The target was a CMP/dCMP-type deaminase domain-containing protein.

Target sequence: MSTTPSPSPASTAPGTGREPNAADRDWLALACELAALCPPSATAFSVGAVVVAADGTELARGYSRENDPHDHAEEGALAKVPAGDPRLATATIYSSLEPCARRASRPRPCARLIESAGLRRVVTAWTEPDTFVPDADGTGLLEAAGIPVLTLPDYTAAAQAPNRHLLG

Starting nanobody, numbered sequentially along the chain: EVQLVESGGGQVETGGSLRLSCQASGSTSSIFYMAWFRQRPGKEREFVATIYSRLGITTYGSSVKGRFTISRDNAKSTVYLQMNSLKPEDTAVYYCYAESIFGSSWGQGTQVTVSS

A model of the two together, with the target as the first chain:
């Protein structure tokens, strides 16, 4: 077992499986904070996202409504990475809210975009509690494609903070 | 798991300034954001300002925006509230707040009194 020096930059590397590591937690917390940058909305959740390469390099970040009122965080972040970038196949995306499996305003939901980009893993803080809209089931779609979705409930409060006006 | 201690309260004349401090201890690396709230006499506790831990994003209540500034010193695990152009209606007990993976934490509060 090698020893890693305490303030090591290597500590930014995502985990590789279903067990989150310290870096996964730090990246997810950053994604949750990015949601605070979202333009305010009475009708759509504020979400932040970060795409991170296997070696710990941040490839992109995004947040809801960054450039367009219909932008999703995951879509905006992925659009900043050149299509076919080989680092995507082992990358993790961190999103404060579960990637959607349905959207009214665009033809491809975020779960399908993540799948088609070939990402390795998804880490998220919160699943939206909404049973009246046909279930988006973004987690189910991604898991069926072999892309694990890790939900870290200790981060739900951080993900909900910019959305409290929409809850309840 | 996170403890908060406020300081810097006191009495000041209208138009004056005060700087509040809030020192966090315990599991401070787990904090998502810190904030200030206040409770004015006869009123419910109200939001004043927030600062997020990683990007330093700040937000302010409408009654203090432009007059109050929240800032931090991560090396000291301390958050500050610089209060300028104080008014009698700013008289309140000011509370430090933190949200972390362990839940919410409140300080005991520090009194600010603004005299005419």
């Amino acid at each position: 077992m090698s020893t890693t020096p305490s303030p090591s930059p290597a500590s930014t590397a995502p985990g590789t499986g279903r067990e989150p590591n310290a870096a996964d937690r730090d990246w997810l917390a950053l994604a949750c904070e990015l949601a605070a940058l979202c333009p305010p909305s009475a009708t759509a959740f504020s979400v932040g996202a970060v795409v991170v390469a296997a070696d710990g390099t941040e490839l992109a970040r995004g947040y809801s409504r960054e450039n367009d009122p219909h932008d999703h965080a995951e879509e905006g972040a992925l659009a900043k990475v050149p299509a076919g970038d080989p680092r995507l196949a082992t990358a993790t995306i961190y999103s404060s809210l579960e990637p959607c499996a349905r959207r009214a305003s665009r033809p491809r939901p975020c779960a399908r975009l993540i799948e088609s980009a070939g990402l390795r893993r998804v880490v998220t803080a919160w699943t939206e509690p909404d049973t009246f809209v046909p279930d988006a089931d973004g987690t189910g779609l991604l898991e069926a494609a072999g892309i694990p979705v890790l939900t870290l409930p200790d981060y739900t409060a951080a993900a909900q903070a910019p959305n409290r006006h929409l809850l309840g | 798991e996170v403890q908060l201690v406020e300081s810097g309260g006191g009495q000041v004349e209208t138009g004056g300034s005060l700087r509040l401090s809030c020192q966090a201890s315990g599991s401070t690396s787990s904090i998502f954001y810190m904030a200030w709230f206040r409770q004015r006499p006869g009123k419910e506790r109200e939001f004043v300002a927030t600062i997020y831990s990683r990007l330093g994003i700040t937000t302010y209540g409408s009654s203090v925006k432009g007059r109050f500034t929240i800032s931090r010193d991560n090396a000291k695990s301390t958050v500050y509230l610089q209060m300028n152009s104080l008014k009698p209606e700013d008289t309140a007990v000011y509370y430090c707040y933190a949200e972390s993976i362990f839940g919410s934490s409140w300080g005991q509060g520090t009194q600010v009194t603004v005299s005419s």

All structures and binding effects described here were predicted from modelled complexes, and none was measured.

## Candidate 1: positions 53 and 57

With Ser53→Phe/Ile57→Thr in CDR2, predicted affinity fell far below that of the starting design, the initial running best. The binder's Ser53 had only grazed target Glu33, whereas Ile57 lay against Glu33, Ala36 and Leu37 on a target helix. The swaps added bulk at one site and removed nonpolar surface at the other, but no reliable pose emerged to show which mattered.

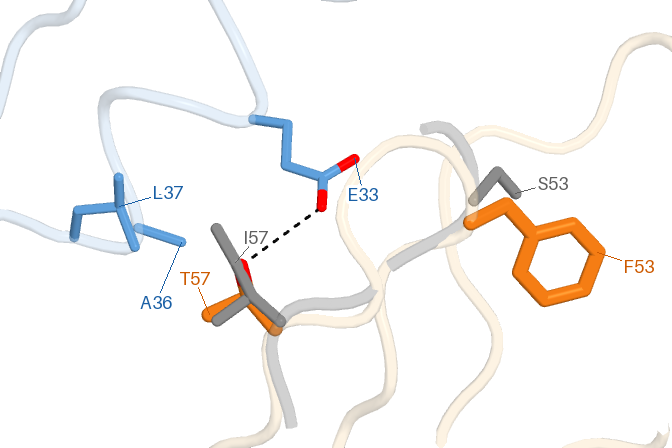
Ser53→Phe/Ile57→Thr near target Glu33, Ala36 and Leu37, with old side chains in gray, new ones in orange and target residues in blue. Here and below, any dashes link polar atoms that lie close in one sampled model; the text counts only contacts that most of the models share.

## Candidate 2: positions 33 and 52

Tyr33→Gln/Tyr52→Arg sent computed binding sharply down. In the binder, Tyr33 of CDR1 had rested on target Ala161, and Tyr52 of CDR2 on Glu33 and Ala36. Flexible polar chains may cover these small alanines less well than rings do, although the new placement was uncertain.

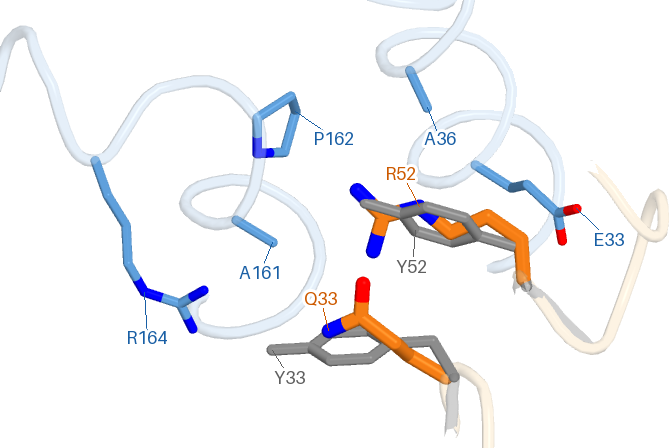
Tyr33→Gln/Tyr52→Arg laid onto the earlier pose, with target Glu33, Ala36 and Ala161.

## Candidate 3: position 54

The single CDR2 swap Arg54→His lowered predicted affinity. The arginine had formed a salt bridge with target Asp26, leaned on Ala29 and Leu30, and made a backbone hydrogen bond to Glu33. Histidine's polar, mostly uncharged ring may have replaced neither the charge pairing nor the nonpolar contact, but the model gave no dependable pose.

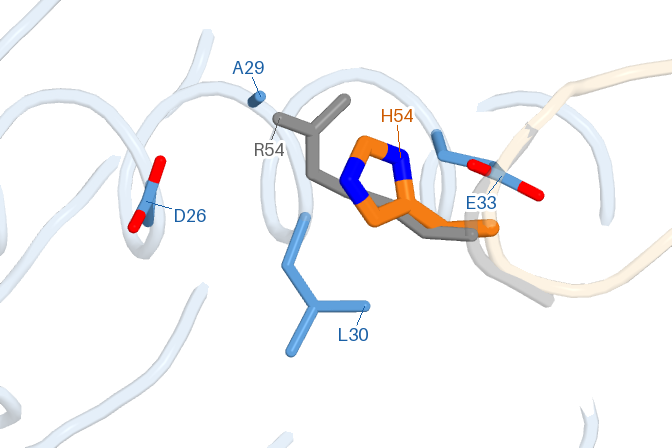
Arg54→His beside target Asp26, Ala29, Leu30 and Glu33.

## Candidate 4: positions 32 and 33

Phe32→Tyr/Tyr33→Ser, both in CDR1, scored below the running best. The binder's Phe32 had sat against target Tyr155 and Ala158, and Tyr33 against Ala161. Adding a hydroxyl to one ring and deleting the other plausibly weakened this nonpolar patch, though the resulting contacts could not be established.

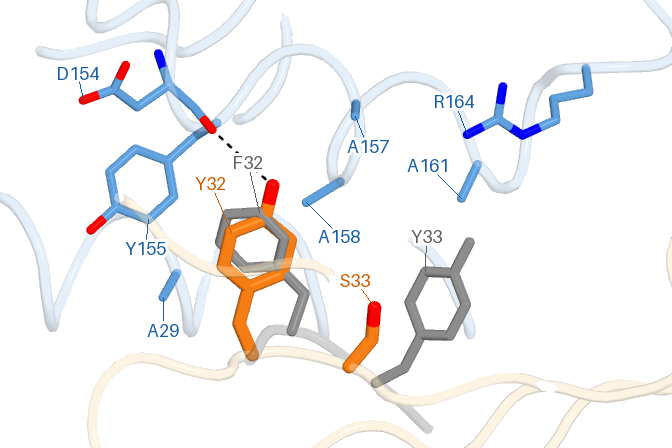
Phe32→Tyr/Tyr33→Ser with target Tyr155, Ala158 and Ala161.

## Candidate 5: positions 57 and 102

Computed binding went down with Ile57→Thr/Phe102→Tyr. The binder's Phe102, in CDR3, had no persistent contact with the target, so the smaller side chain over target Ala36 and Leu37 was the likelier cause. The complex was too uncertain to confirm this.

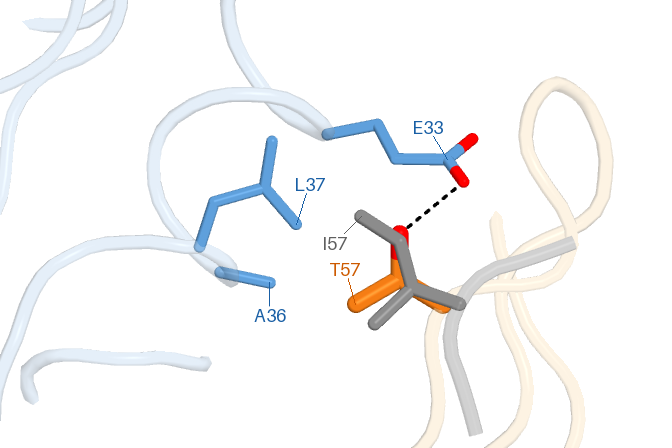
Ile57→Thr facing target Glu33, Ala36 and Leu37.

## Candidate 6: positions 52 and 56

Predicted affinity was much lower for Tyr52→Leu/Gly56→Ser. These CDR2 swaps removed the ring covering target Glu33 and Ala36 and added a side chain where glycine's backbone had bonded to Glu33. Glycine permits backbone angles that other residues resist, so the loop may have been strained. No trustworthy pose was obtained.

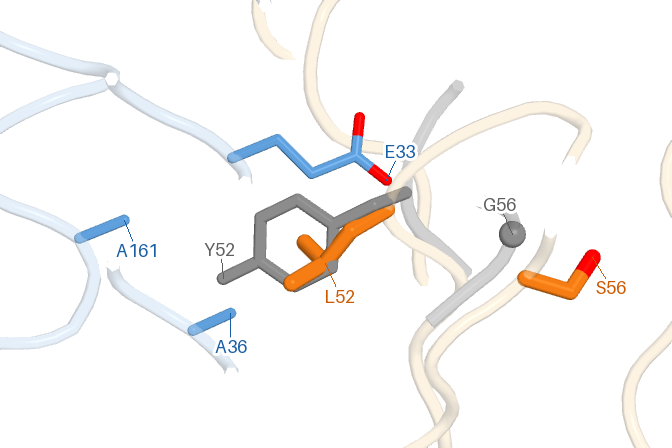
Tyr52→Leu/Gly56→Ser superimposed on the earlier pose, with target Glu33, Ala36 and Ala161.

## Candidate 7: positions 54 and 55

Arg54→Lys/Leu55→Phe scored far below the running best. The binder's Leu55 had nestled among target Leu30, Glu33 and Leu34, with a backbone hydrogen bond to Glu33. Lysine preserved the charge at position 54, but either its different shape or the larger ring next door could have disturbed the fit. The binding mode remained unresolved.

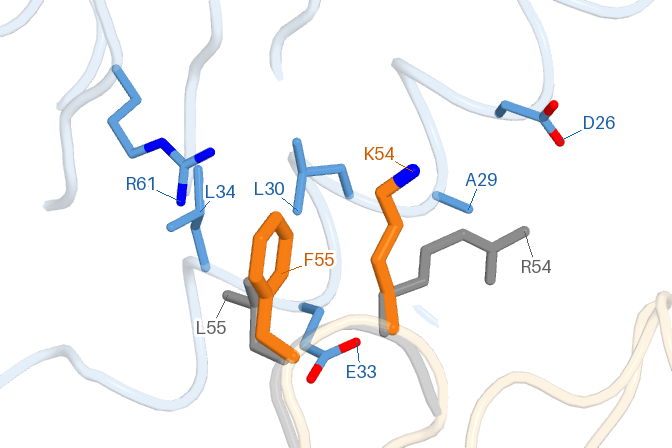
Arg54→Lys/Leu55→Phe placed on the earlier pose, with target Asp26, Leu30, Glu33 and Leu34.

## Candidate 8: positions 52 and 54

A large decrease in predicted affinity followed Tyr52→Pro/Arg54→Ser. Both long side chains that had covered the target helix, from Asp26 to Ala36, were shortened, and proline also constrained the CDR2 backbone. Either effect could explain why the model could not settle on a pose.

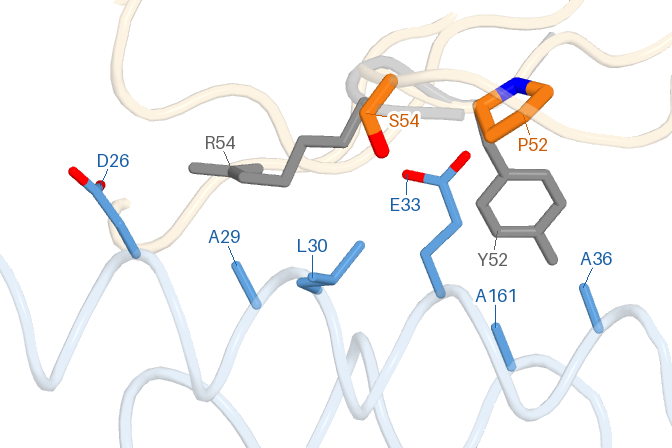
Tyr52→Pro/Arg54→Ser overlaid on the earlier pose, with target Asp26, Ala29, Leu30, Glu33 and Ala36.

## Candidate 9: positions 32 and 54

Under Phe32→Tyr/Arg54→Thr, computed binding went down steeply. The binder gained a hydroxyl where it had met target Tyr155 and Ala158, and a short polar group where it had met Asp26, Ala29 and Leu30. Both may suit these largely nonpolar patches poorly, but no firm pose was available to test that reading.

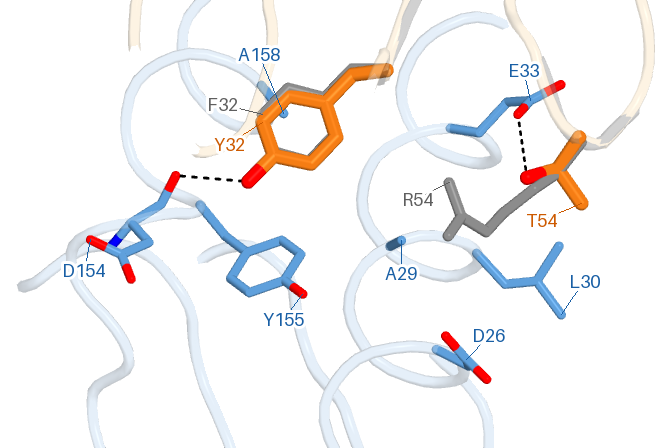
Phe32→Tyr/Arg54→Thr with target Asp26, Ala29, Leu30, Tyr155 and Ala158.

## Candidate 10: position 57

On its own, Ile57→Thr decreased predicted affinity and left the pose uncertain. In this background, isoleucine's extra nonpolar surface against target Ala36 and Leu37 apparently helped. The loss was smaller than in candidate 1, suggesting that Ser53→Phe had added a penalty there.

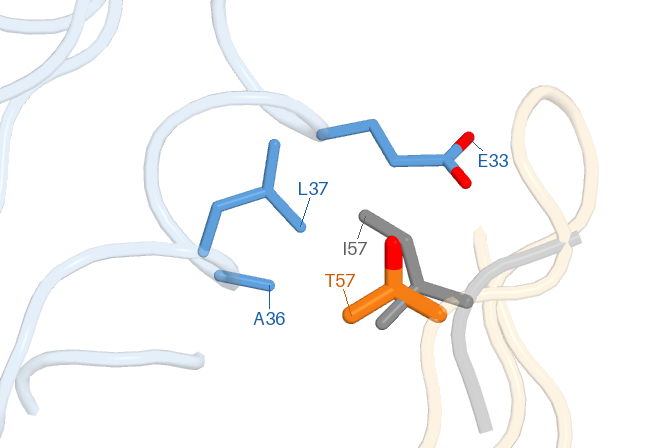
Ile57→Thr next to target Glu33, Ala36 and Leu37.

## Candidate 11: positions 52 and 54

Predicted affinity was far lower with Tyr52→Gly/Arg54→Gly. The binder gave up the side chains touching target Asp26, Ala29, Leu30, Glu33 and Ala36, and two more glycines probably loosened CDR2. No convincing complex was produced.

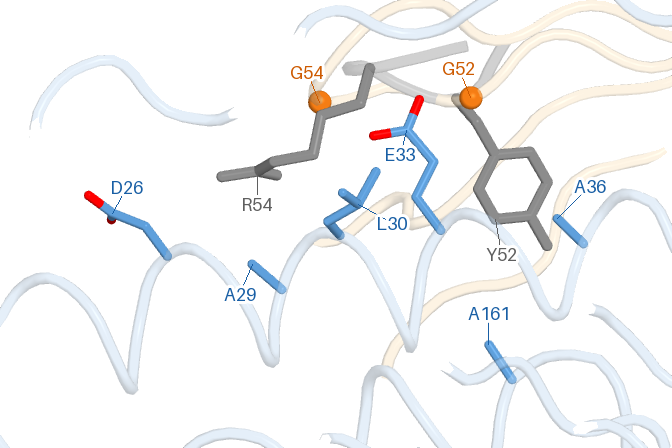
Arg54→Gly/Tyr52→Gly opposite target Asp26, Ala29, Leu30, Glu33 and Ala36.

## Candidate 12: position 54

Arg54→Ile increased predicted affinity and became the running best. The salt bridge to target Asp26 disappeared, while the contacts with Ala29 and Leu30 and the backbone hydrogen bond to Glu33 survived. The charge was therefore dispensable. A compact hydrophobic side chain seems to suit this patch, consistent with the lower scores of candidates carrying histidine, lysine, serine, threonine or glycine here, although only histidine was tested alone.

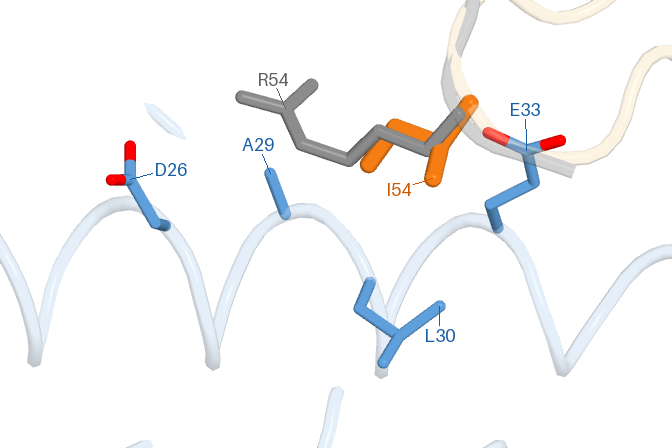
Arg54→Ile with target Asp26, Ala29, Leu30 and Glu33.

## Candidate 13: positions 52 and 101

Tyr52→Leu/Ile101→Lys scored well below the new running best, by a large margin. The binder's Leu52 still reached target Ala36 but no longer Glu33. In CDR3, Lys101 formed a salt bridge with target Asp154 but lost isoleucine's contact with Tyr155.

The pose also shifted. Binder Glu99 paired with target Arg164, Ser53 made a backbone bond to Glu33, and Phe32 touched Ala157 in place of Tyr155. Meanwhile, binder Tyr33 left Ala161 and Gly56 lost its bond to Glu33. Two new salt bridges apparently could not offset the disrupted fit.

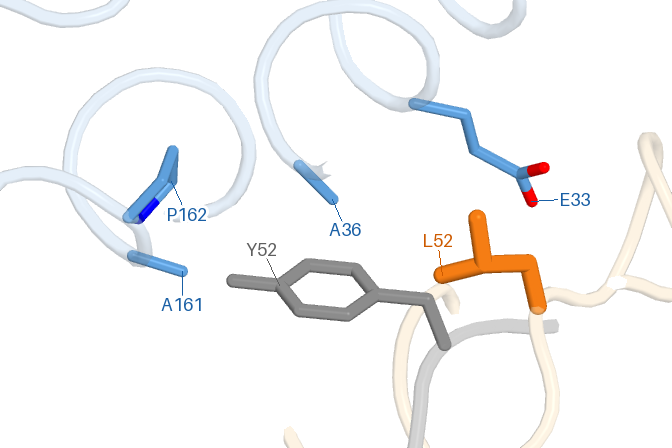
Tyr52→Leu near target Glu33, Ala36, Ala161 and Pro162.

## Candidate 14: positions 32 and 52

With Phe32→Leu/Tyr52→Phe, computed binding went up substantially, and both swaps were carried forward. The binder's Leu32 kept the contacts with target Tyr155 and Ala158, while Phe52 retained Glu33 and Ala36 and also reached Pro162. Elsewhere in the binder, Tyr33 gained target Ala158, Thr59 gained Ala36, and Ile57 formed a backbone bond to Glu33. Leu55 lost touch with target Leu34, and Ile101 with Asp154.

Shedding the hydroxyl may have let the ring settle between Ala36 and Pro162, but the gain could not be assigned to either swap alone.

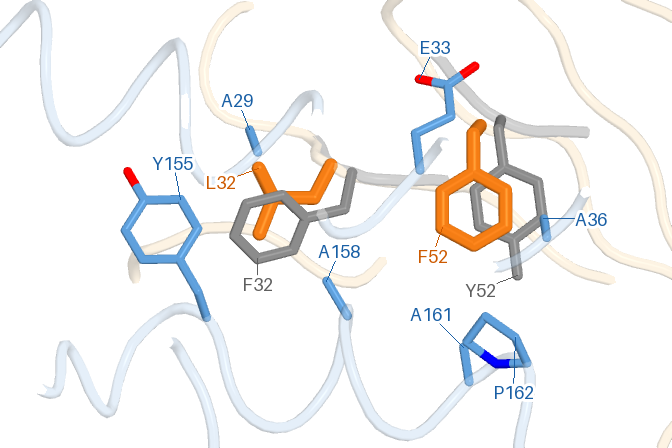
Phe32→Leu/Tyr52→Phe with target Glu33, Ala36, Tyr155, Ala158 and Pro162.

## Candidate 15: positions 50 and 52

Predicted affinity decreased with Thr50→Ser/Phe52→Tyr in CDR2. The binder's Thr50 had been hydrogen-bonded to target Arg164, whereas serine made no lasting contact, perhaps because its hydroxyl is less constrained. Restoring tyrosine gave up target Pro162, and binder Thr59 slipped off Ala36. Either swap could have contributed.

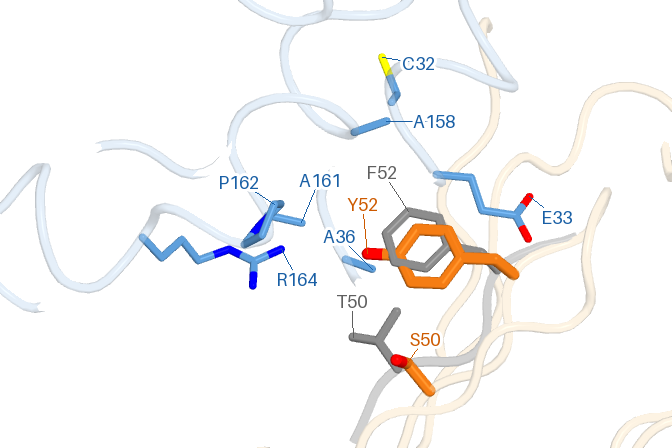
Thr50→Ser/Phe52→Tyr with target Glu33, Ala36, Pro162 and Arg164.

## Candidate 16: positions 52 and 53

Phe52→Tyr/Ser53→Tyr had a much lower predicted affinity than the running best. The binder's Tyr52 again missed target Pro162, and Tyr53, despite its size, only brushed Glu33. Binder Leu32 also lost Ala158, Thr59 lost Ala36, and Ile57 lost its backbone bond to Glu33. As in candidate 1, a ring at position 53 seemed to offer nothing and may have unsettled the loop.

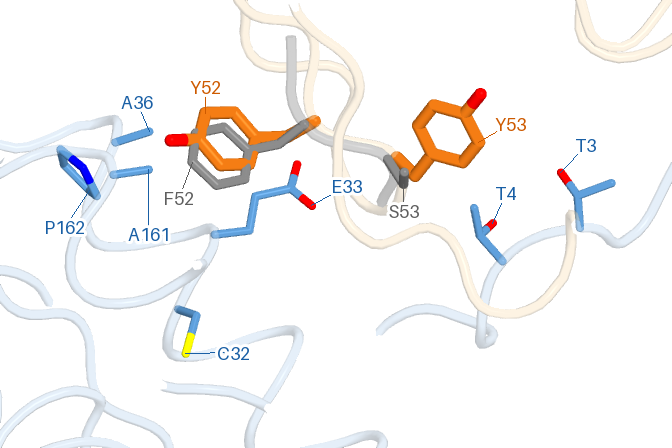
Phe52→Tyr/Ser53→Tyr near target Glu33, Ala36 and Pro162.

## Candidate 17: positions 33 and 57

Tyr33→Phe/Ile57→Thr scored above the running best and replaced it. The binder's Phe33 stayed on target Ala158 and Ala161, which offer no side-chain partner for a hydroxyl. Thr57 kept isoleucine's contacts with Glu33, Ala36 and Leu37, including the backbone bond, and added another hydrogen bond to Glu33.

Threonine had lowered predicted affinity in the starting design. The intervening swaps may have positioned it more favorably, or Phe33 may have supplied the gain; the two were not separated.

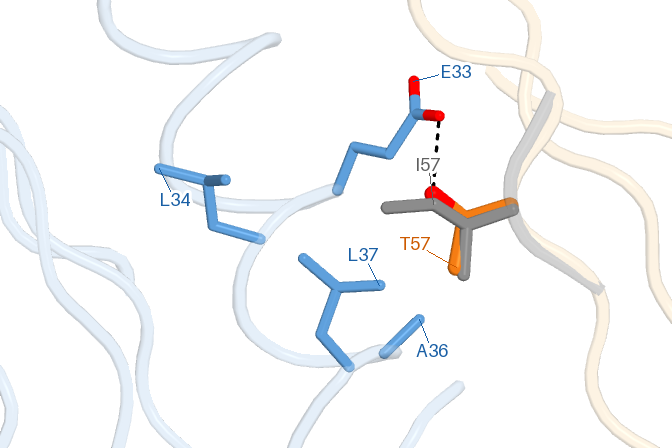
Ile57→Thr alongside target Glu33, Leu34, Ala36 and Leu37.

## Candidate 18: positions 52 and 57

Computed binding went down markedly with Phe52→Lys/Thr57→Val, and the running best stood. Lysine put a charge where the binder's ring had contacted target Glu33, Ala36 and Pro162. Valine kept threonine's shape but lacked a hydroxyl to offer Glu33. Without a credible pose, the cause remained open, although every candidate lacking a ring at position 52 had scored far below its running best.

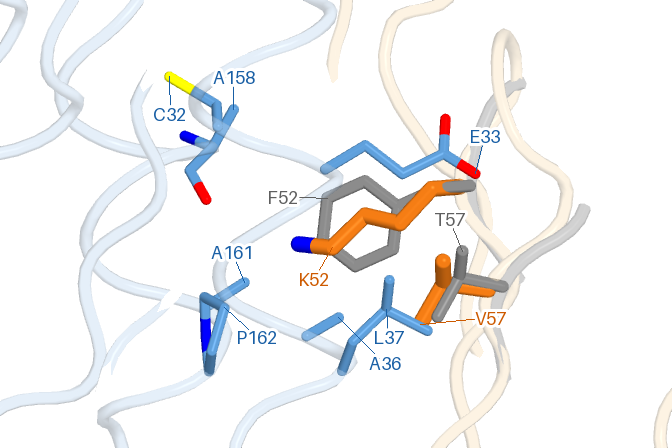
Phe52→Lys/Thr57→Val set onto the earlier pose, with target Glu33, Ala36, Leu37 and Pro162.

## What the predictions favored

Candidate 17 was the best design overall, carrying Phe32→Leu/Tyr33→Phe/Tyr52→Phe/Arg54→Ile/Ile57→Thr. Its interface was modelled with confidence, and its predicted affinity was far higher than at the start.

Final sequence: EVQLVESGGGQVETGGSLRLSCQASGSTSSILFMAWFRQRPGKEREFVATIFSILGTTTYGSSVKGRFTISRDNAKSTVYLQMNSLKPEDTAVYYCYAESIFGSSWGQGTQVTVSS

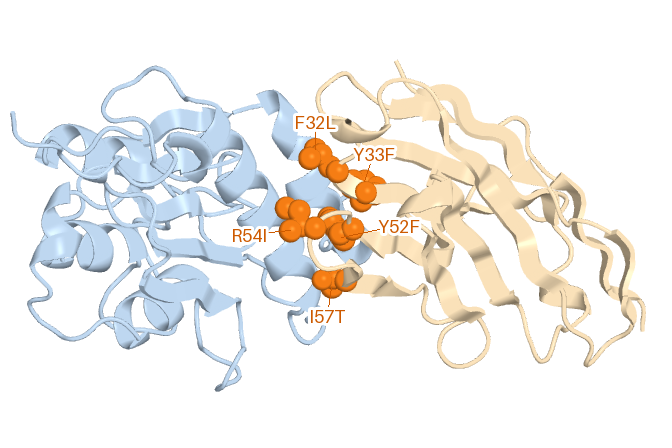
The final complex, with the target in pale blue, the binder in pale orange and side chains that differ from the start as orange spheres.

The predictions favored a mostly hydrophobic binder surface spanning two helical regions of the target. On the first, target Glu33 anchored CDR2 through backbone hydrogen bonds from binder residues 54 to 57. The preferred arrangement placed isoleucine at 54 over Ala29 and Leu30, retained Leu55 and Gly56, and used phenylalanine at 52 to bridge Ala36 and Pro162. Position 57 covered Ala36 and Leu37, with Thr59 also on Ala36; threonine at 57 was favored only alongside the other swaps.

On the second region, the predictions favored nonpolar side chains at binder positions 32, 33 and 101, covering target Tyr155, Ala158 and Ala161. Binder Glu99 lay against Ala157, while framework Phe47 and the hydrogen bond from Thr50 engaged Arg164.

The changes to avoid, mostly inferred from paired swaps, were removing the ring at 52 or restoring its hydroxyl, adding bulk at 53, and placing polar or very small residues at 32, 33 or 54. Salt bridges to target Asp26 or Asp154 were not worth pursuing at the expense of a close nonpolar fit in these models.